# Nanobody substitutions against a bacterial IF-2 N-terminal domain-containing protein

Target, a bacterial translation initiation factor IF-2 N-terminal domain-containing protein: AKRDDAAEAMGEETTEDNKLQVTEFVTVSELANLMDVSFADVIDKCMNLGIMVSINQRLDAEVIELVASEYGFEVEFIGLEDAEEMEEE

Starting nanobody and first reference, numbered sequentially along the chain: QVKLEESGGGLVQAGGSLRLSCAASGSTVSDYNMGWFRQAPGKEREFVADILEGSDETYYADSVKGRFTIYRDNYKNTVYLQMNSLKPEDTAVYYCNARRAYSYENYWGQGTQVTVSS

All structures and effects reported here were computed with a structural model and have not been verified by experiment.

## Round 1: asparagine 97 to arginine, arginine 99 to glutamate

These CDR3 substitutions greatly reduced predicted binding. Asn97 had only grazed target Met52, whereas Arg99 had packed against it and Val53 and hydrogen-bonded to Ser54 and the Val53 backbone. The variant could not be placed reliably. Glutamate cannot donate hydrogen bonds as arginine does, a plausible cause, though neither substitution was tested alone.

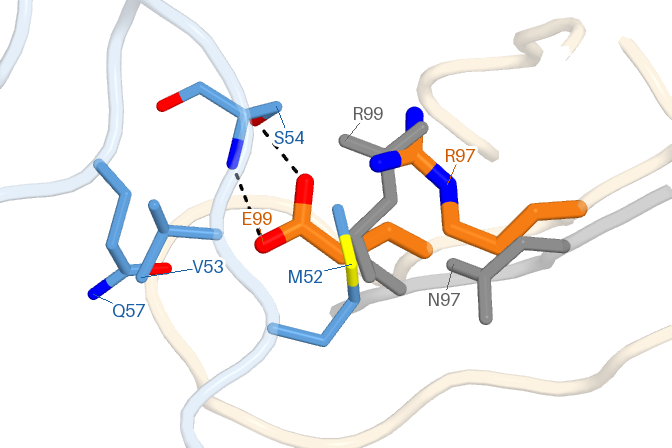
Arginine 99 to glutamate and asparagine 97 to arginine near target Met52, Val53 and Ser54, with old side chains gray, new ones orange and target residues blue. Dashes in these pictures mark polar contacts in a single prediction; the discussion ignores those that don't recur across predictions.

## Round 2: arginine 99 to glycine, tyrosine 104 to leucine

Predicted affinity decreased sharply with this CDR3 pair, and no dependable complex emerged. Glycine removed the Arg99 side chain, while leucine replaced a ring that had rested on target Ile51 and Val53. Either loss could have contributed.

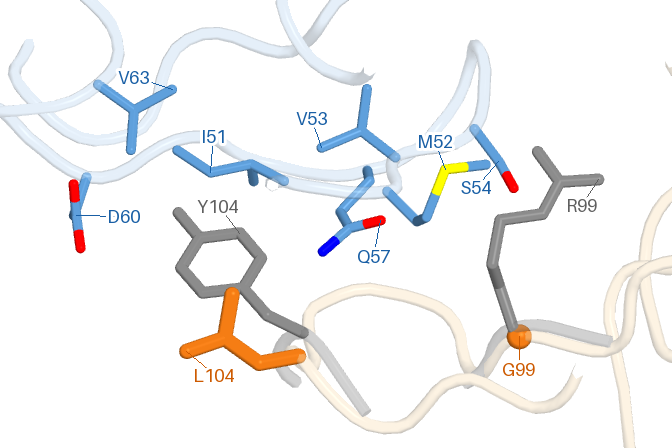
Tyrosine 104 to leucine and arginine 99 to glycine, overlaid on the reference pose near target Ile51, Met52, Val53 and Ser54.

## Round 3: arginine 99 to serine, arginine 100 to valine

This CDR3 variant was predicted to bind more weakly. Ser99 only brushed target Ser54, apparently too short to replace arginine's contacts, and position 100 stayed marginal to target Gln57. Binder Tyr104 gained packing on Gln57 and a hydrogen bond to the target's Asp60 backbone, without making up the loss.

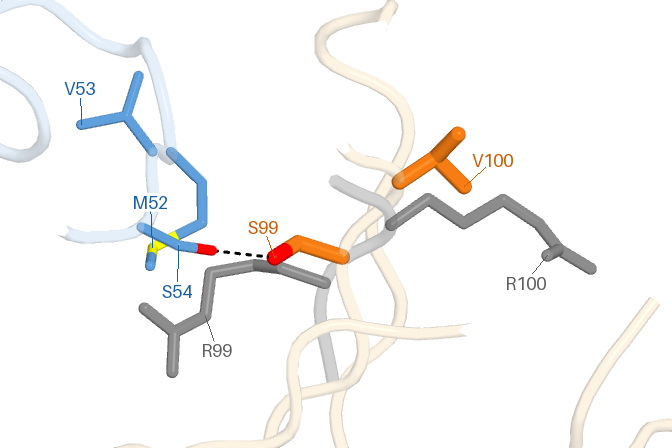
Arginine 99 to serine and arginine 100 to valine, with target Met52, Val53 and Ser54.

## Round 4: aspartate 50 to asparagine

Predicted binding was strongly reduced by this CDR2 substitution, leaving the pose uncertain. Asp50 had made only slight contact with target Ser54 and Ile55, which did not explain the effect. Its charge may have helped organize neighbouring binder side chains.

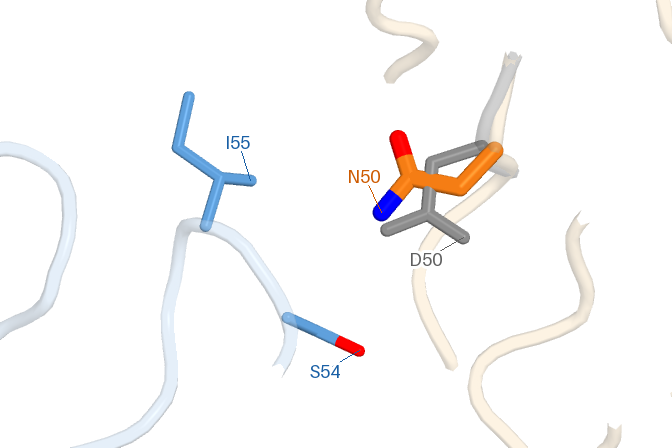
Aspartate 50 to asparagine, overlaid on the reference pose beside target Ser54 and Ile55.

## Round 5: asparagine 33 to aspartate

This CDR1 substitution left predicted binding essentially unchanged and was not retained. The similarly shaped aspartate kept the packing and hydrogen bond with target Ser54 but lost the bond to Asn56. Binder Tyr104 again picked up target Gln57 and the Asp60 backbone, perhaps compensating.

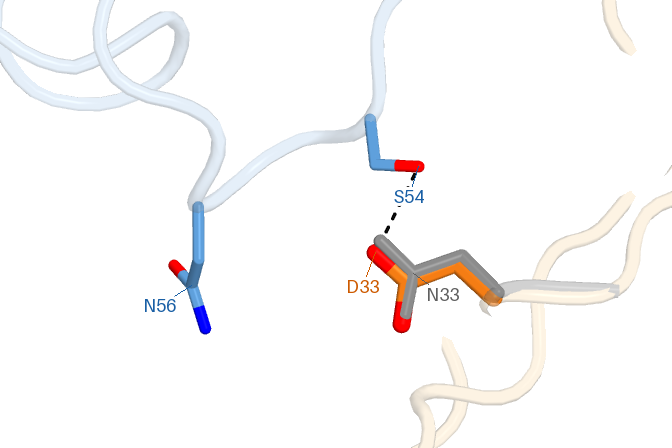
Asparagine 33 to aspartate, with target Ser54 and Asn56.

## Round 6: asparagine 33 to arginine, leucine 52 to histidine

Together, these substitutions caused a large decrease in predicted affinity, with no reliable placement. Asn33 had bonded to target Ser54 and Asn56, and Leu52 in CDR2 had packed against target Ile55 and Asn56. A long arginine and a polar ring may have fitted this loop poorly, but their effects were not separated.

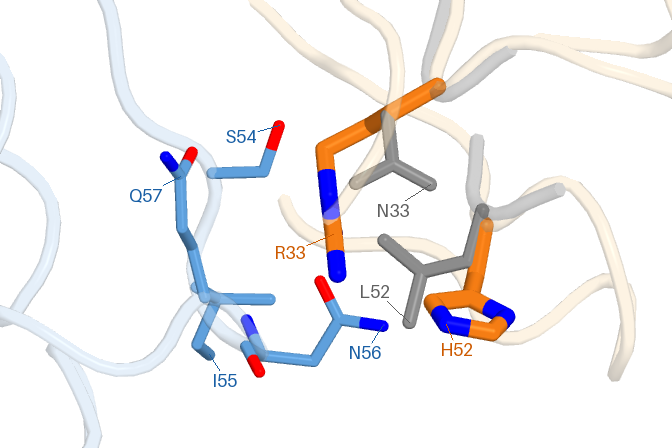
Asparagine 33 to arginine and leucine 52 to histidine, overlaid on the reference pose near target Ser54, Ile55 and Asn56.

## Round 7: leucine 52 to phenylalanine

With phenylalanine here, the nanobody was predicted to bind more weakly. It met the same target residues as leucine, Ile55 and Asn56, so the contacts gave no clear reason. The larger, flat ring may have fitted less well.

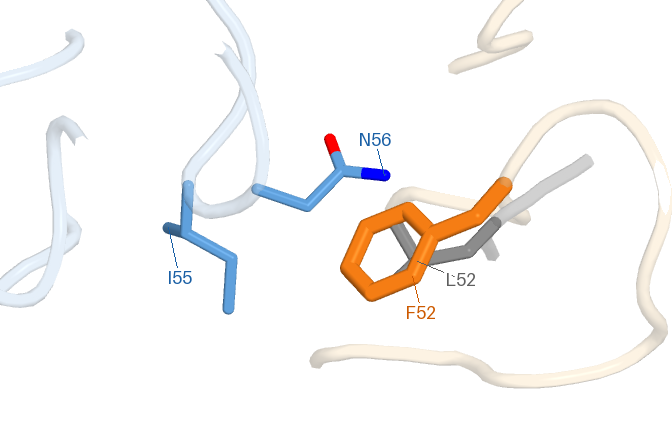
Leucine 52 to phenylalanine, with target Ile55 and Asn56.

## Round 8: tyrosine 59 to proline

This CDR2 substitution improved predicted binding, and the variant became the reference. Proline packed against target Phe39 and Ile55, as tyrosine had. Since the partners were the same, the gain may have come from a more compact hydrophobic fit or a stiffer backbone.

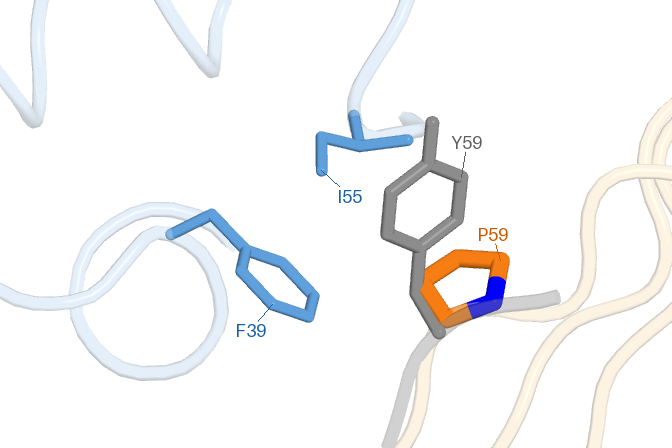
Tyrosine 59 to proline, with target Phe39 and Ile55.

## Round 9: leucine 52 to proline, tyrosine 104 to phenylalanine

Predicted affinity fell steeply with this pair, and the model found no convincing pose. In the new reference, Tyr104 lay against target Ile51, Val53 and Val63 and hydrogen-bonded to Asp60. Phenylalanine lacked its hydroxyl, while proline might have distorted CDR2 where Leu52 had met target Ile55 and Asn56.

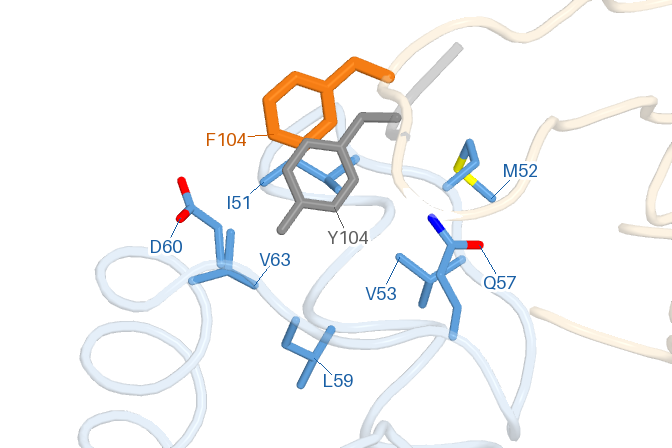
Tyrosine 104 to phenylalanine, with target Ile51, Val53, Asp60 and Val63.

## Round 10: tyrosine 104 to tryptophan, asparagine 106 to phenylalanine

The doubly substituted CDR3 was predicted to bind much more weakly. Trp104 kept none of tyrosine's contacts consistently, and Phe106 packed on target Met52 just as asparagine had. The extra aromatic bulk thus brought no new partners.

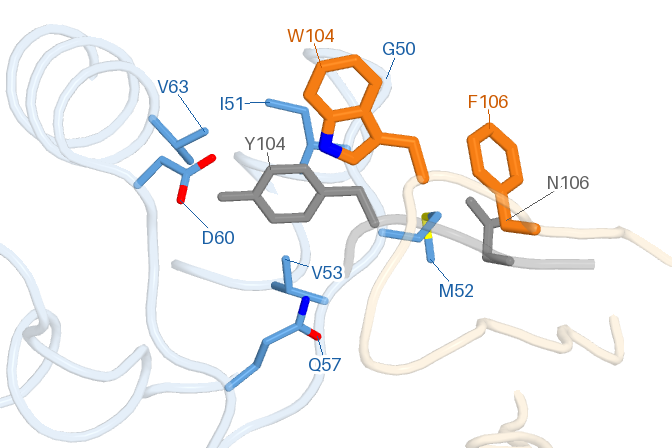
Tyrosine 104 to tryptophan and asparagine 106 to phenylalanine, with target Ile51, Met52, Val53 and Asp60.

## Round 11: proline 59 to tyrosine, tyrosine 104 to leucine

Predicted binding was greatly reduced by this combination. The restored Tyr59 still met target Phe39 and Ile55, but Leu104 made no stable contact. Undoing the gain of round 8 probably accounted for part of the decline.

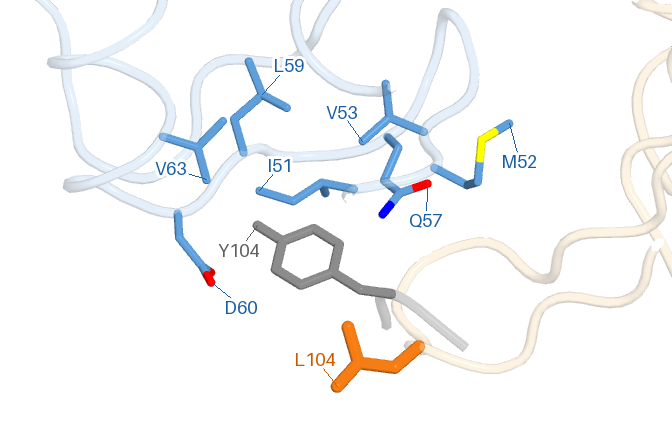
Tyrosine 104 to leucine, with target Ile51, Val53, Asp60 and Val63.

## Round 12: tyrosine 104 to methionine

Methionine left predicted affinity about the same, and the reference was kept. Met104 had no persistent target contact, and binder Asn33, Leu52 and Arg99 lost packing on target Ser54, Ile55 and Val53, respectively. Tyrosine's contacts therefore appeared dispensable, despite their extent.

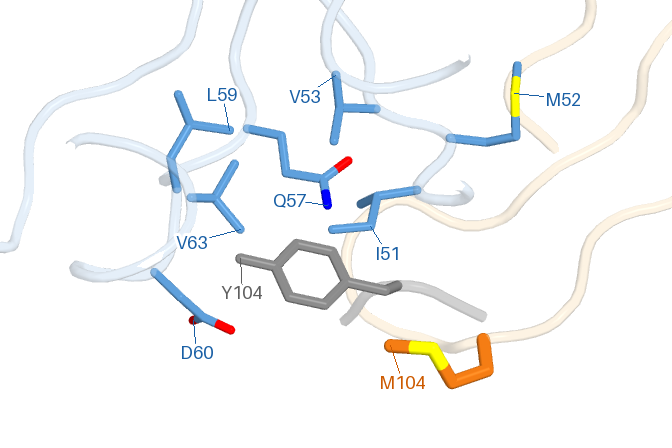
Tyrosine 104 to methionine, with target Ile51, Val53, Asp60 and Val63.

## Round 13: serine 103 to threonine, tyrosine 104 to aspartate

This variant was predicted to bind more tightly and became the reference. Neither new residue engaged the target steadily. The backbone hydrogen bond from Ser103 to target Gln57 disappeared, along with Tyr104's contacts and the packing also lost in round 12.

Instead, binder Ala101 and Tyr102 settled against target Gln57, and Tyr102 also packed on target Arg58 and hydrogen-bonded to its backbone. The benefit probably came from a rearranged CDR3 and could not be assigned to either substitution alone.

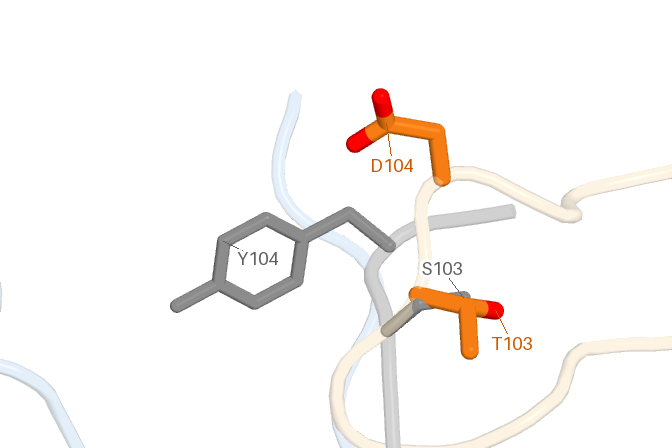
Tyrosine 104 to aspartate and serine 103 to threonine, with the earlier binder overlaid on the new pose and no target residue near enough to draw.

## Round 14: arginine 99 to glycine

Made alone, this substitution sharply decreased predicted affinity and left no trustworthy pose. Arg99 had still packed on target Met52 and bonded to Ser54 and the Val53 backbone. Together with rounds 1 to 3, this suggested that arginine's reach and hydrogen-bond donors anchored CDR3.

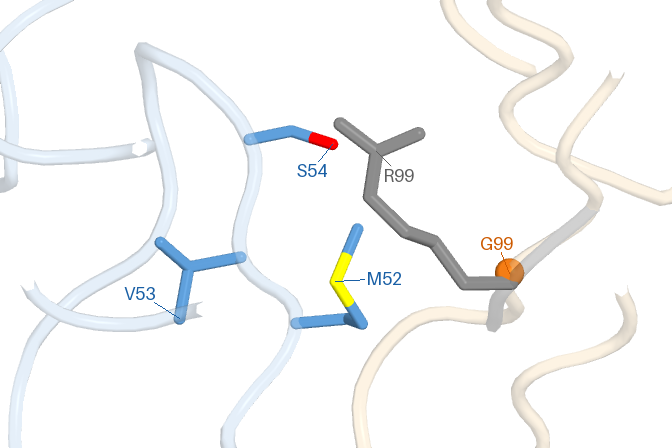
Arginine 99 to glycine, overlaid on the reference pose beside target Met52, Val53 and Ser54.

## Round 15: tyrosine 102 to tryptophan

Predicted binding was reduced by this CDR3 substitution. Tyr102 had packed on target Gln57 and Arg58 and bonded to the Arg58 backbone, whereas tryptophan held no lasting contact. The site seemed to favor tyrosine's shape and hydroxyl.

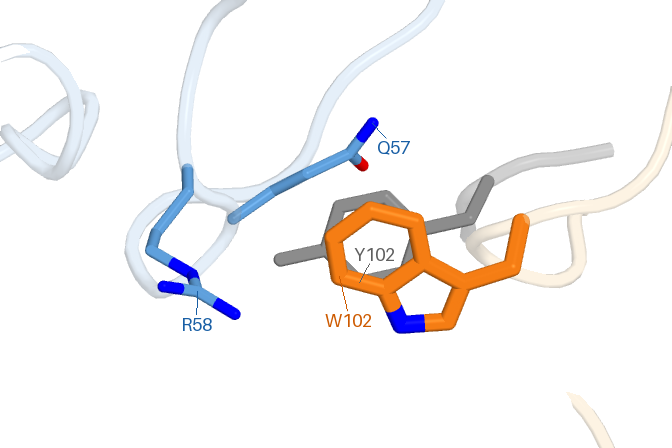
Tyrosine 102 to tryptophan, with target Gln57 and Arg58.

## Round 16: proline 59 to serine

The serine variant was predicted to bind far more weakly and could not be positioned with confidence. Proline, like tyrosine before it, had offered a ring to target Phe39 and Ile55. Small, polar serine probably covered this hydrophobic patch poorly.

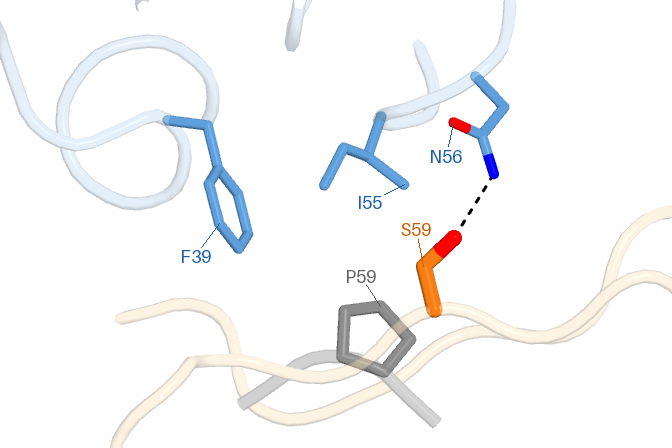
Proline 59 to serine, with target Phe39, Ile55 and Asn56.

## Round 17: glutamate 57 to serine, tyrosine 102 to isoleucine

A large decrease in predicted affinity followed these substitutions, with no dependable pose. Binder Glu57 in CDR2 had only skimmed target Ile55, while Tyr102 had engaged target Gln57 and Arg58. Losing tyrosine's ring and hydroxyl was a plausible cause, but was not isolated.

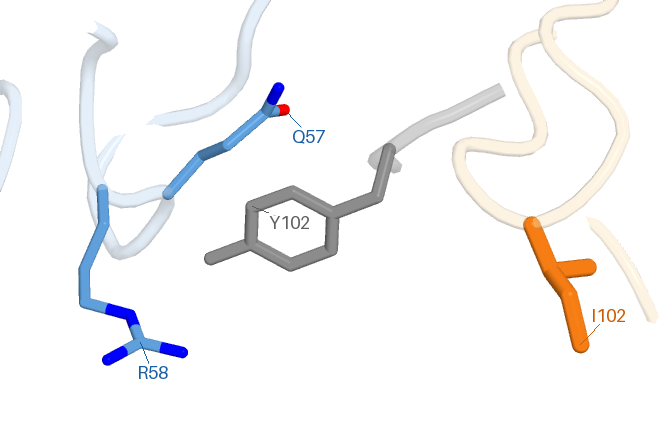
Tyrosine 102 to isoleucine, overlaid on the reference pose beside target Gln57 and Arg58.

## Round 18: leucine 52 to tyrosine, glutamate 57 to aspartate

This CDR2 pair strongly reduced predicted binding, and placement was again unreliable. In the reference, Leu52 only lightly touched target Ser54, Ile55 and Asn56, and binder Glu57 grazed Ile55. Such slight contacts explained little, although a ring at position 52 had also been unfavorable in round 7.

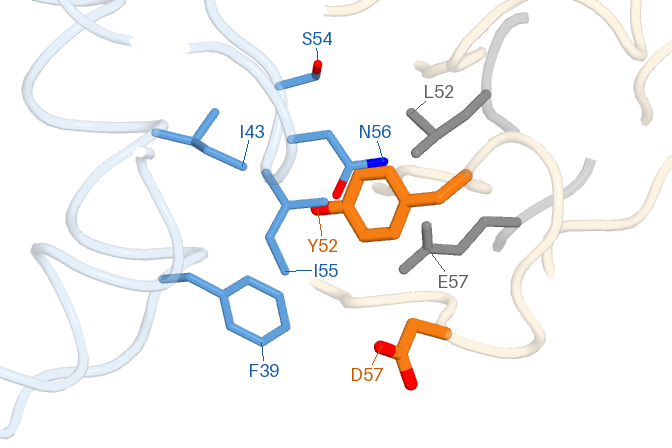
Leucine 52 to tyrosine and glutamate 57 to aspartate, with target Ser54, Ile55 and Asn56.

## Final design and the target's preferences

The best design came from round 13 and carried tyrosine 59 to proline, serine 103 to threonine and tyrosine 104 to aspartate. It had a confidently modelled interface and was predicted to bind much more tightly than the starting nanobody.

Final sequence: QVKLEESGGGLVQAGGSLRLSCAASGSTVSDYNMGWFRQAPGKEREFVADILEGSDETPYADSVKGRFTIYRDNYKNTVYLQMNSLKPEDTAVYYCNARRAYTDENYWGQGTQVTVSS

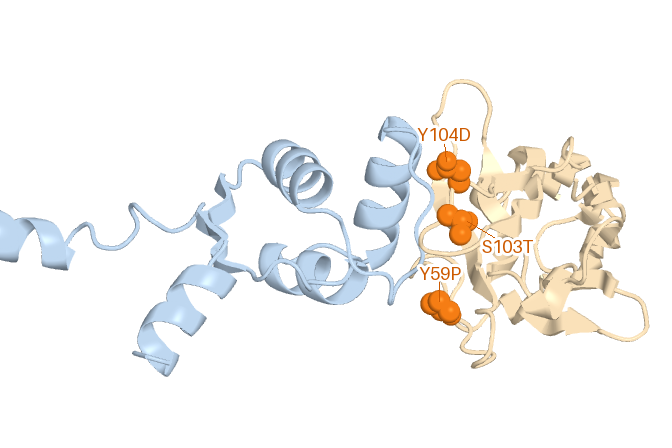
The final complex, with the target pale blue, the binder pale orange and side chains differing from the start as orange spheres.

The modelled interface rested partly on framework residues that were never varied. Binder Phe37, Arg45, Phe47 and Trp108 together covered a largely hydrophobic surface formed by target Phe39, Ala40, Ile43, Met47 and Met52. Binder Glu44 hydrogen-bonded to target Asn48, and the Phe47 backbone to target Asp44. Binder Glu46 lay near Asp44, a possible repulsion that went untested.

In the binder's loops, the predictions favored a long hydrogen-bond donor, arginine, at 99 for target Val53 and Ser54, and compact, nonpolar proline at 59 for target Phe39 and Ile55. They also favored tyrosine at 102 against target Gln57 and Arg58, with Thr103 and Asp104 apparently helping indirectly. Position 33 accepted asparagine or aspartate as a partner for target Ser54, and Asp50 and Leu52 were best retained despite their slight contacts.

The predictions disfavored shortening Arg99, neutralizing Asp50, placing serine at 59, or introducing larger aromatic rings at 52 or 102.